Edits to a minibinder against a Methylobacterium Knr4/Smi1-like protein

The target is a Knr4/Smi1-like domain-containing protein from Methylobacterium, possibly represented here by a single domain. Its site combines a largely nonpolar helical face with neighboring strands and loops bearing several acidic residues.

Target sequence: MWDKVFEELAPGFVPDAAALDRAAEALGFALPASYRDFCRSCGVGLAGGQFRVAVPAPFEACDLVSQAALIAHSVGAAVAMLEDGAEPHRFDVEGGDAGIVERACFFGTGEDGSFLFWDVTGTDGEYDVWLLAPDLETVRFGGESLDDFFTRVTAPSAALVLGPGSEPLPARFEGVTEVTLARAAQAES

Starting binder, 67 residues: MLFERIKEPFGFLRFRNSKGDVVEVPDSFLHLFKMFDPENLKKLLFEVFNFKADFSDEDIDEIQKEL

Predicted structure:
Amino acid sequence: MWDKVFEELAPGFVPDAAALDRAAEALGFALPASYRDFCRSCGVGLAGGQFRVAVPAPFEACDLVSQAALIAHSVGAAVAMLEDGAEPHRFDVEGGDAGIVERACFFGTGEDGSFLFWDVTGTDGEYDVWLLAPDLETVRFGGESLDDFFTRVTAPSAALVLGPGSEPLPARFEGVTEVTLARAAQAES
Amino acid sequence: MLFERIKEPFGFLRFRNSKGDVVEVPDSFLHLFKMFDPENLKKLLFEVFNFKADFSDEDIDEIQKEL
Repeated sequence: MWDKVFEELAPGFVPDAAALDRAAEALGFALPASYRDFCRSCGVGLAGGQFRVAVPAPFEACDLVSQAALIAHSVGAAVAMLEDGAEPHRFDVEGGDAGIVERACFFGTGEDGSFLFWDVTGTDGEYDVWLLAPDLETVRFGGESLDDFFTRVTAPSAALVLGPGSEPLPARFEGVTEVTLARAAQAES
Repeated sequence: MLFERIKEPFGFLRFRNSKGDVVEVPDSFLHLFKMFDPENLKKLLFEVFNFKADFSDEDIDEIQKEL
């Protein structure tokens, strides 16, 4: 699957099944099959030169549960500041309901300041992927699964997800190895 | 204030004040710092990144210019 999405795929650190199970328990929902496959085939790294999908790991900067909490907290604080003394903040959700961001489970970041989140309402083993643009207002549908998302953002129609004027991302995954992560984790402690 | 840009394994900006306090902000969150005036930037740094650093108004201005 993922070798068909990324033409150049150098895997990074891969969590074991127990780490994935602990993350699902902490988040309170089942991790989608496309995400579990991503963790096994790709792992920790930079996707399309642009996105970092959080993966369970002993390093907070890439860990799924830690990053989900950090992104949610950061977005919440930023939105509260935008609302200070003025108007309620409004999300412009393209192709979905306005309340989707309140239900969001964030799982990734873009180098441009975008955030990726799941709408955890599906029952068929996958959750829709959404992109919150850096303006914290524009919300775009990203795909029906994580592999669909990366297929879309690397295809000619990528601007529908990434925004007007955007070029397709390179179909490349650049993993961060376990040795590199261990060194980074050691330096931070 | 000292600034260091770290690229590997993940991009972040490290700030060090004259007291030696260190703060690290991932690159993917830096756009939030560009959106806000100095007072809201101080709140964001304190509330989200749990900064214990004693950053002056000049330090905040330097952070915003670095971004």

All structures and binding effects described here are model predictions, and none is an experimental result. Each mutant is built from and compared with the template, the best design up to that point. Edits always refer to the binder.

(1) The helix 1 mutant p.Phe29Trp/p.Leu32Lys is predicted to bind about as well as the template, which is retained. Trp29 keeps target Leu70 and Ile71 but trades Thr109 and Phe115 for Ser74. Lys32 stays against target Leu136, reaches Phe115 and hydrogen-bonds to the Gly113 backbone, so gains may offset losses.

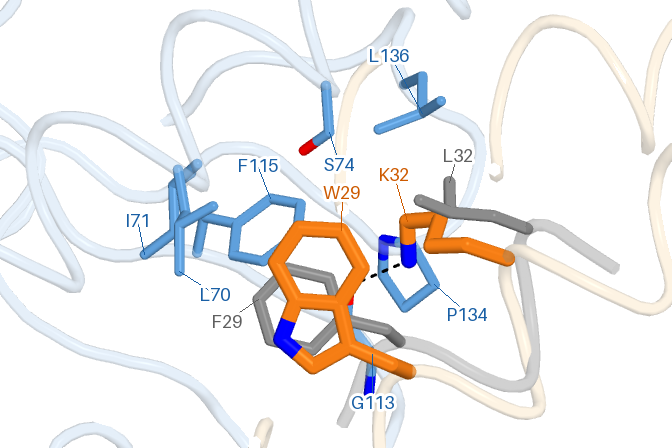
Edits p.Phe29Trp/p.Leu32Lys near target Leu70, Gly113 and Phe115, with old side chains gray, new ones orange and target residues blue. Throughout, dashed lines are the polar contacts of just the one model drawn; some don't hold up in repeat predictions, and the text doesn't count them.

(2) With p.Phe29Lys, predicted affinity decreases. The ring lay against target Leu70, Ile71, Thr109 and Phe115, and the mutant cannot be placed reliably. This mostly hydrophobic patch probably accommodates a charge poorly.

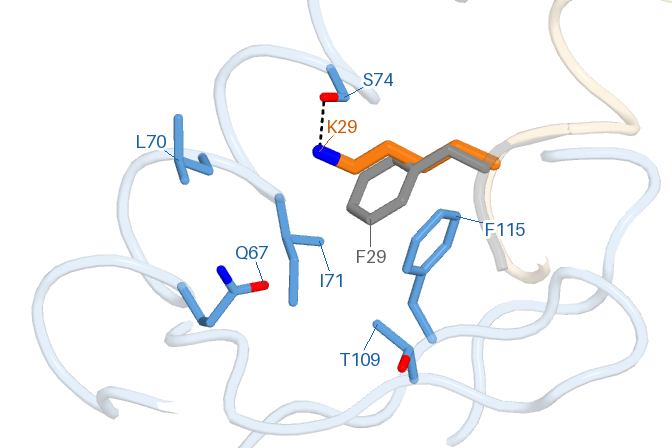
Edit p.Phe29Lys with target Leu70, Ile71 and Phe115.

(3) Mutant p.Glu24Arg/p.Ser28Leu/p.His31Ser comes out behind in the prediction, with its position uncertain. Removing Glu24 from strand 3 should ease repulsion from target Glu188. In helix 1, however, Ser28 lay against target Thr109 and His31 hydrogen-bonded to the Gly113 backbone; disturbing either could outweigh that relief.

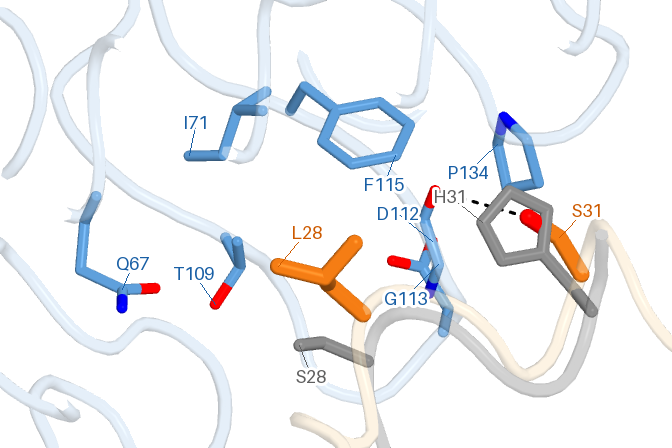
Edits p.Ser28Leu/p.His31Ser with target Thr109, Gly113 and Phe115.

(4) By the model, p.Pro9Arg/p.Phe10Gln/p.His31Leu is much less likely to bind. No dependable arrangement emerges. Loop residues Pro9 and Phe10 covered target Val176, Phe59 and Leu181, which plausibly suit polar replacements badly, while leucine cannot supply the side-chain hydrogen bond of His31.

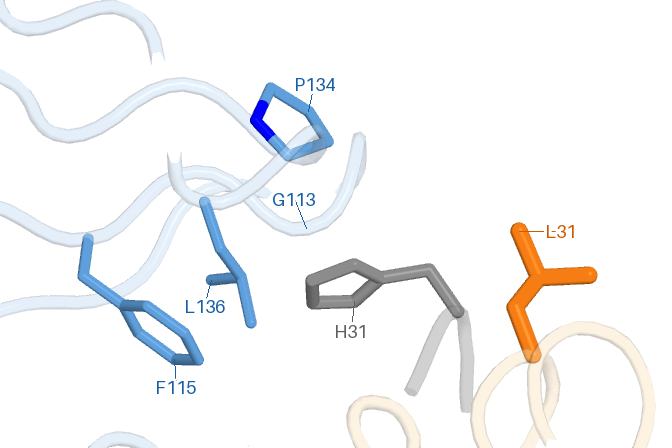
Edit p.His31Leu, laid onto the earlier design's pose, with target Gly113, Phe115 and Pro134.

(5) Predicted affinity increases greatly with p.Glu39Lys, which becomes the template. Neither residue at this helix 2 position touches the target steadily. Elsewhere, binder Arg5 gains a salt bridge to target Glu111, and binder Phe12 meets target Ala61. The effect seems indirect, perhaps because a less negative binder suits an acidic target.

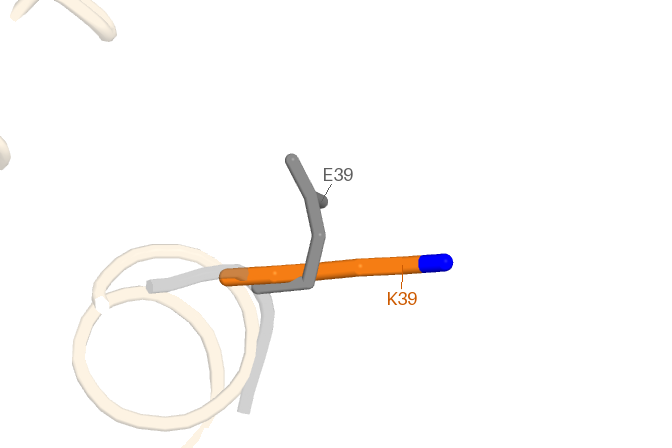
Edit p.Glu39Lys, with no target residue close enough to be drawn.

(6) Mutant p.Phe36Met/p.Asn40Val is predicted to bind much worse. Phe36, in the loop after helix 1, spanned target Ala78, Met81 and Leu82, whereas methionine only grazes Met81. Val40 preserves the asparagine's contact with Met81, making the lost ring the likelier, though unproven, cause.

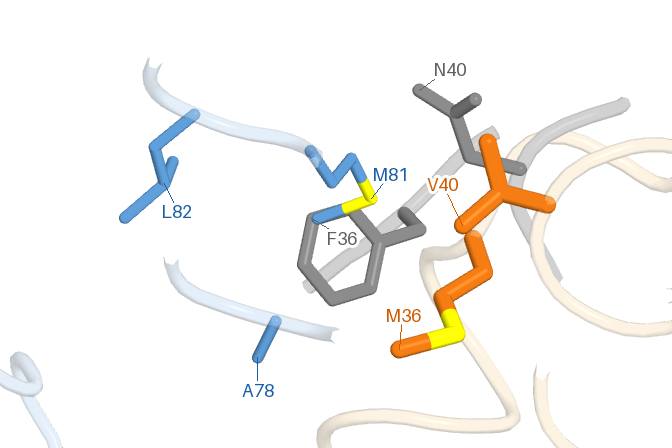
Edits p.Phe36Met/p.Asn40Val with target Ala78, Met81 and Leu82.

(7) In helix 1, p.Asp27Glu/p.Met35Thr comes out far behind in the prediction. Its placement is unresolved. Glutamate retains the negative charge that sat near target Glu111, and threonine may be too short and polar to replace methionine against target Leu82 and Leu136.

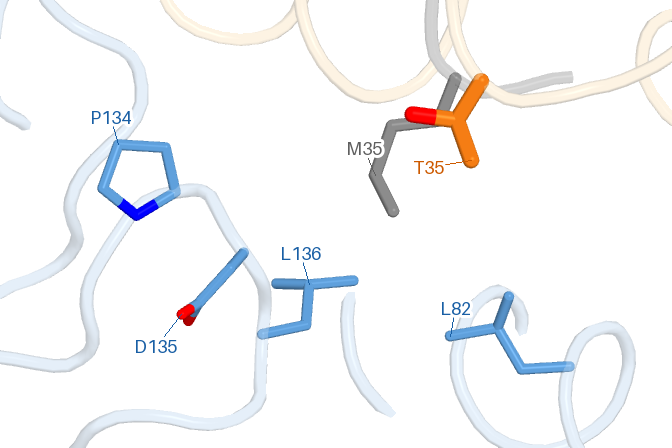
Edit p.Met35Thr with target Leu82 and Leu136.

(8) For p.Phe10Ile/p.Phe12Arg/p.Phe29Tyr, the model finds binding less likely. Ile10 adds target Phe59 to the existing Arg52 and Cys62 contacts. However, Arg12 in strand 2 leaves target Ala61 and only brushes Phe59 and Glu188, while Tyr29 loses Ile71 and Phe115. Either loss of nonpolar contact could be responsible.

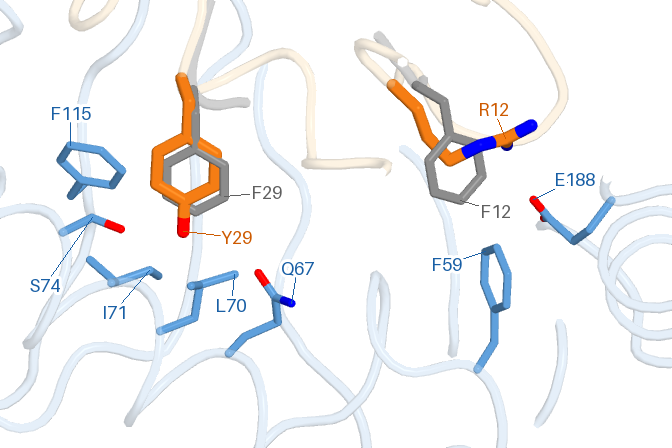
Edits p.Phe29Tyr/p.Phe12Arg with target Phe59, Leu70, Phe115 and Glu188.

(9) Edit p.Ser28Asn leaves predicted affinity essentially unchanged and is not adopted. The amide adds hydrogen bonds to target Gln67 and Thr109, but binder His31 loses its bond to the target Asp112 backbone, and binder Met35 leaves target Leu82. These changes may cancel.

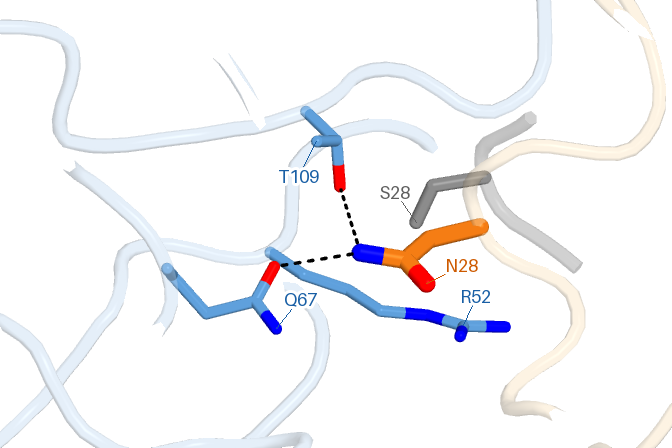
Edit p.Ser28Asn with target Gln67 and Thr109.

(10) Mutant p.Phe10Ile/p.Lys42Leu is predicted to bind better and is carried forward. The binder shifts: Ile10 lies against target Phe59, Val176, Leu181 and Ala184, and the backbones of binder residues 9 and 10 hydrogen-bond to target Arg52. The branched side chain may fit this hydrophobic surface better, although the Arg5 salt bridge is lost. Position 42 in helix 2 makes no steady contact before or after, but an indirect contribution remains possible.

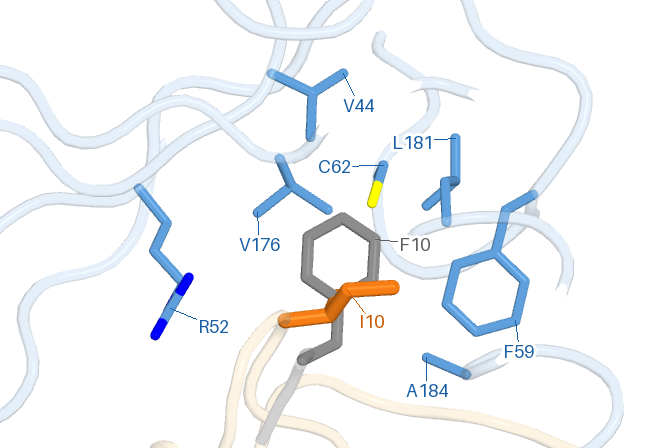
Edit p.Phe10Ile with target Arg52, Phe59, Val176 and Leu181.

(11) On this template, p.Ser28Asn lowers predicted affinity sharply. Serine only skimmed target Thr109, Gly110 and Gly113; asparagine hydrogen-bonds to Thr109, but the binder's backbone bonds to target Arg52 disappear. Since the same edit was neutral earlier, the shifted binder may have less room for it.

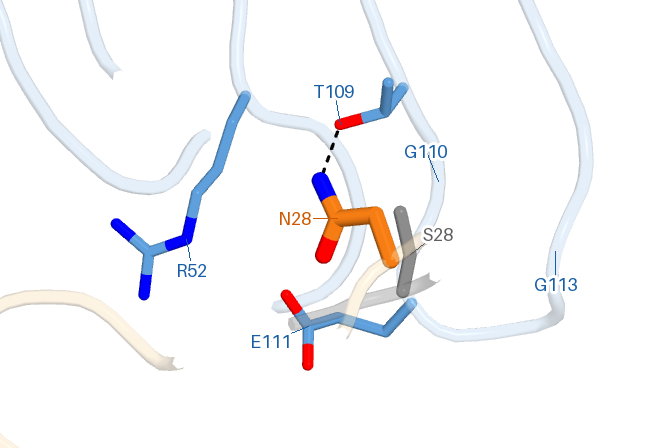
Edit p.Ser28Asn with target Arg52, Thr109 and Gly110.

(12) Mutant p.Gly11Pro/p.Leu44Phe/p.Gln64Leu comes out ahead in the prediction and becomes the template. Pro11 rests against target Arg52, which glycine scarcely reached, and may stiffen the loop, although the backbone bonds to Arg52 are lost. Phe44 in helix 2 presents a larger surface to the same target residues as leucine: Ala77, Ala78 and Met81. Position 64 in helix 3 remains without steady contact. The individual contributions cannot be separated.

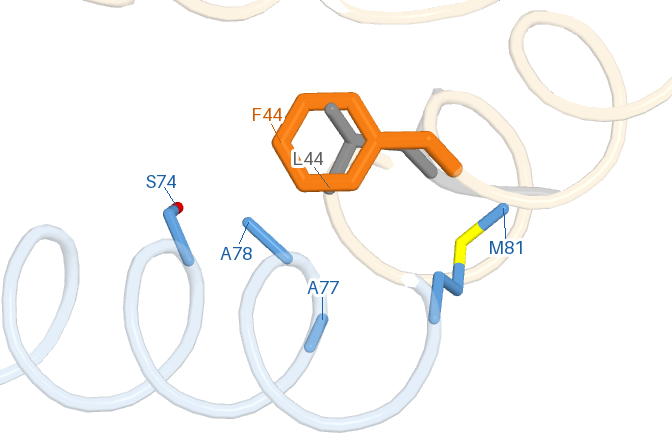
Edit p.Leu44Phe with target Ala77, Ala78 and Met81.

(13) The helix 2 mutant p.Val48Thr/p.Phe51Val is far less likely to bind, by the model. Residue 48 moves from target Ser74 to His73, and Val51 keeps none of the ring's contacts with target Ala69, Leu70 and His73. A smaller, less hydrophobic face probably covers the target helix poorly.

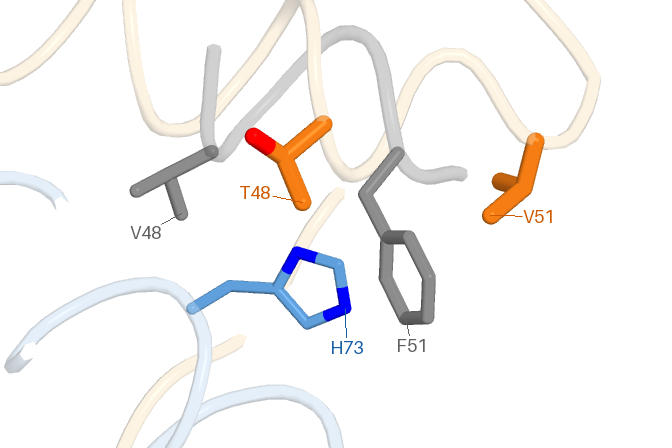
Edits p.Val48Thr/p.Phe51Val, with the old binder laid onto the new pose, beside target His73.

(14) Predicted affinity decreases markedly with p.Ser28Asn/p.Leu32Met. Asn28 hydrogen-bonds to target Thr109, while Met32 keeps Phe115 but exchanges Leu136 for Gly113. The binder shifts, and its Ile10 leaves target Cys62 and Val176. Asn28 alone was costly on the preceding template, so methionine need not be responsible.

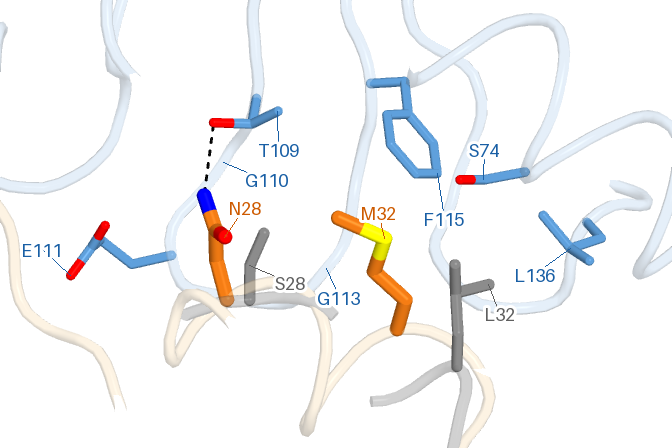
Edits p.Leu32Met/p.Ser28Asn with target Thr109, Phe115 and Leu136.

(15) Mutant p.Ser28Asn/p.Phe29Tyr/p.Leu32Met is predicted to bind far worse. Asn28 bonds to target Thr109 and the Gly110 backbone, but Tyr29 loses Leu70 and Met32 loses Leu136. The added hydrogen bonds apparently fail to compensate for the lost hydrophobic contacts.

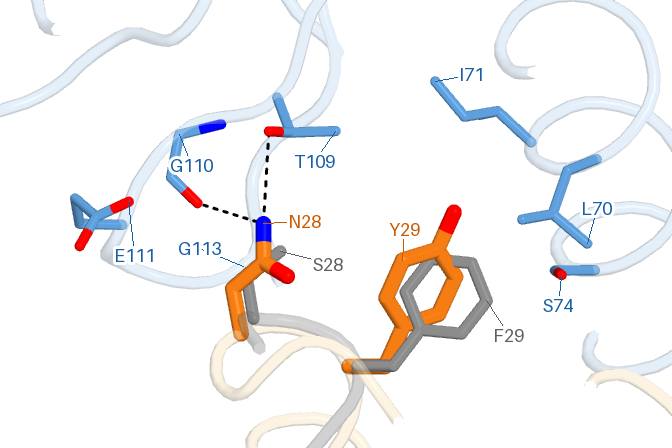
Edits p.Phe29Tyr/p.Ser28Asn with target Leu70, Thr109 and Gly110.

(16) With p.Ser28Asn/p.Phe29Tyr/p.Met35Lys, the model rates binding much less likely. It settles on no trustworthy arrangement. Besides repeating two edits from the previous mutant, this one puts a charge where methionine met target Leu82 and Leu136, a probable mismatch.

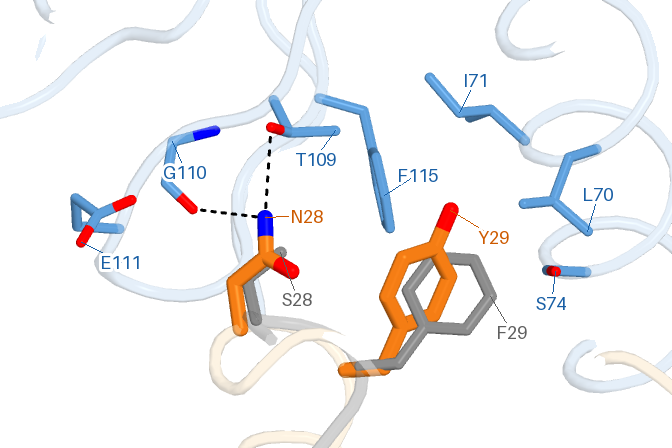
Edits p.Phe29Tyr/p.Ser28Asn with target Leu70, Thr109 and Phe115.

(17) Mutant p.Phe12Arg/p.Ser28Asn falls far behind in the prediction. Phe12 lay against target Phe59 and Ala61, and arginine may cover them poorly. With the new placement uncertain and Asn28 also present, the cause remains open.

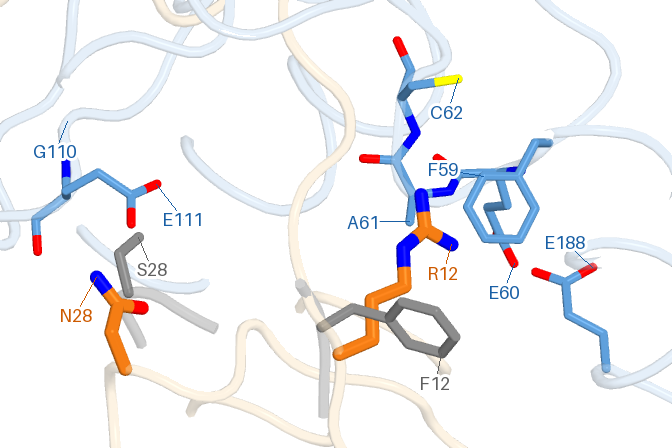
Edits p.Ser28Asn/p.Phe12Arg, laid onto the earlier design's pose, with target Phe59, Ala61 and Gly110.

(18) For p.Met35His/p.Lys52Asn, predicted affinity drops steeply. His35 hydrogen-bonds to the target Pro134 backbone and keeps Leu136, but abandons Leu82. Asn52 in helix 2 forfeits the lysine's salt bridge to target Glu60. Both losses may matter.

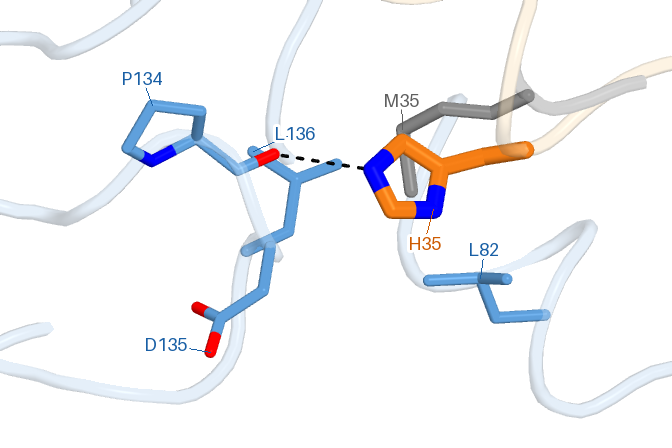
Edit p.Met35His with target Leu82, Pro134 and Leu136.

The best design overall is mutant 12, which carries p.Phe10Ile/p.Gly11Pro/p.Glu39Lys/p.Lys42Leu/p.Leu44Phe/p.Gln64Leu. It is predicted to bind far better than the starting binder, and its interface is modelled with confidence.

Final sequence: MLFERIKEPIPFLRFRNSKGDVVEVPDSFLHLFKMFDPKNLLKFLFEVFNFKADFSDEDIDEILKEL

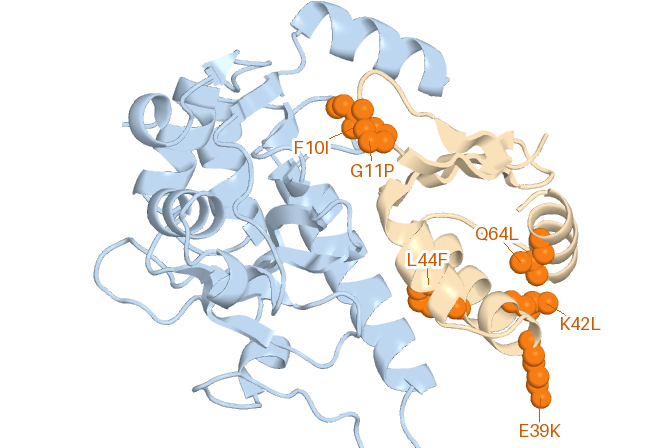
The whole final complex, with the target pale blue, the binder pale orange and side chains that differ from the start as orange spheres.

The predictions favor a broad hydrophobic interface. Binder residues 9 to 12 suit nonpolar side chains, here Pro, Ile, Pro and Phe, against target Arg52, Phe59, Val176 and Leu181. In helix 1, the model favors a hydrophobic aromatic at 29 over target Leu70 and Phe115, and a long nonpolar residue at 35 against Leu82 and Leu136; leucine serves at 32, though lysine is tolerated alongside Trp29. Binder Phe36, Phe44, Val48 and Phe51 cover the target helix from Ala69 to Met81.

The favored polar residues are a small Ser28, His31 bonding to the target backbone at Glu111 and Asp112, Lys52 paired with target Glu60, and Lys39, which makes no steady contact. Many of these preferences rest on combined edits and are therefore tentative. The predictions argue against charging position 29, shrinking the ring at 36 or 51, making 12 or 35 polar, and adding hydrogen bonds at the expense of hydrophobic fit.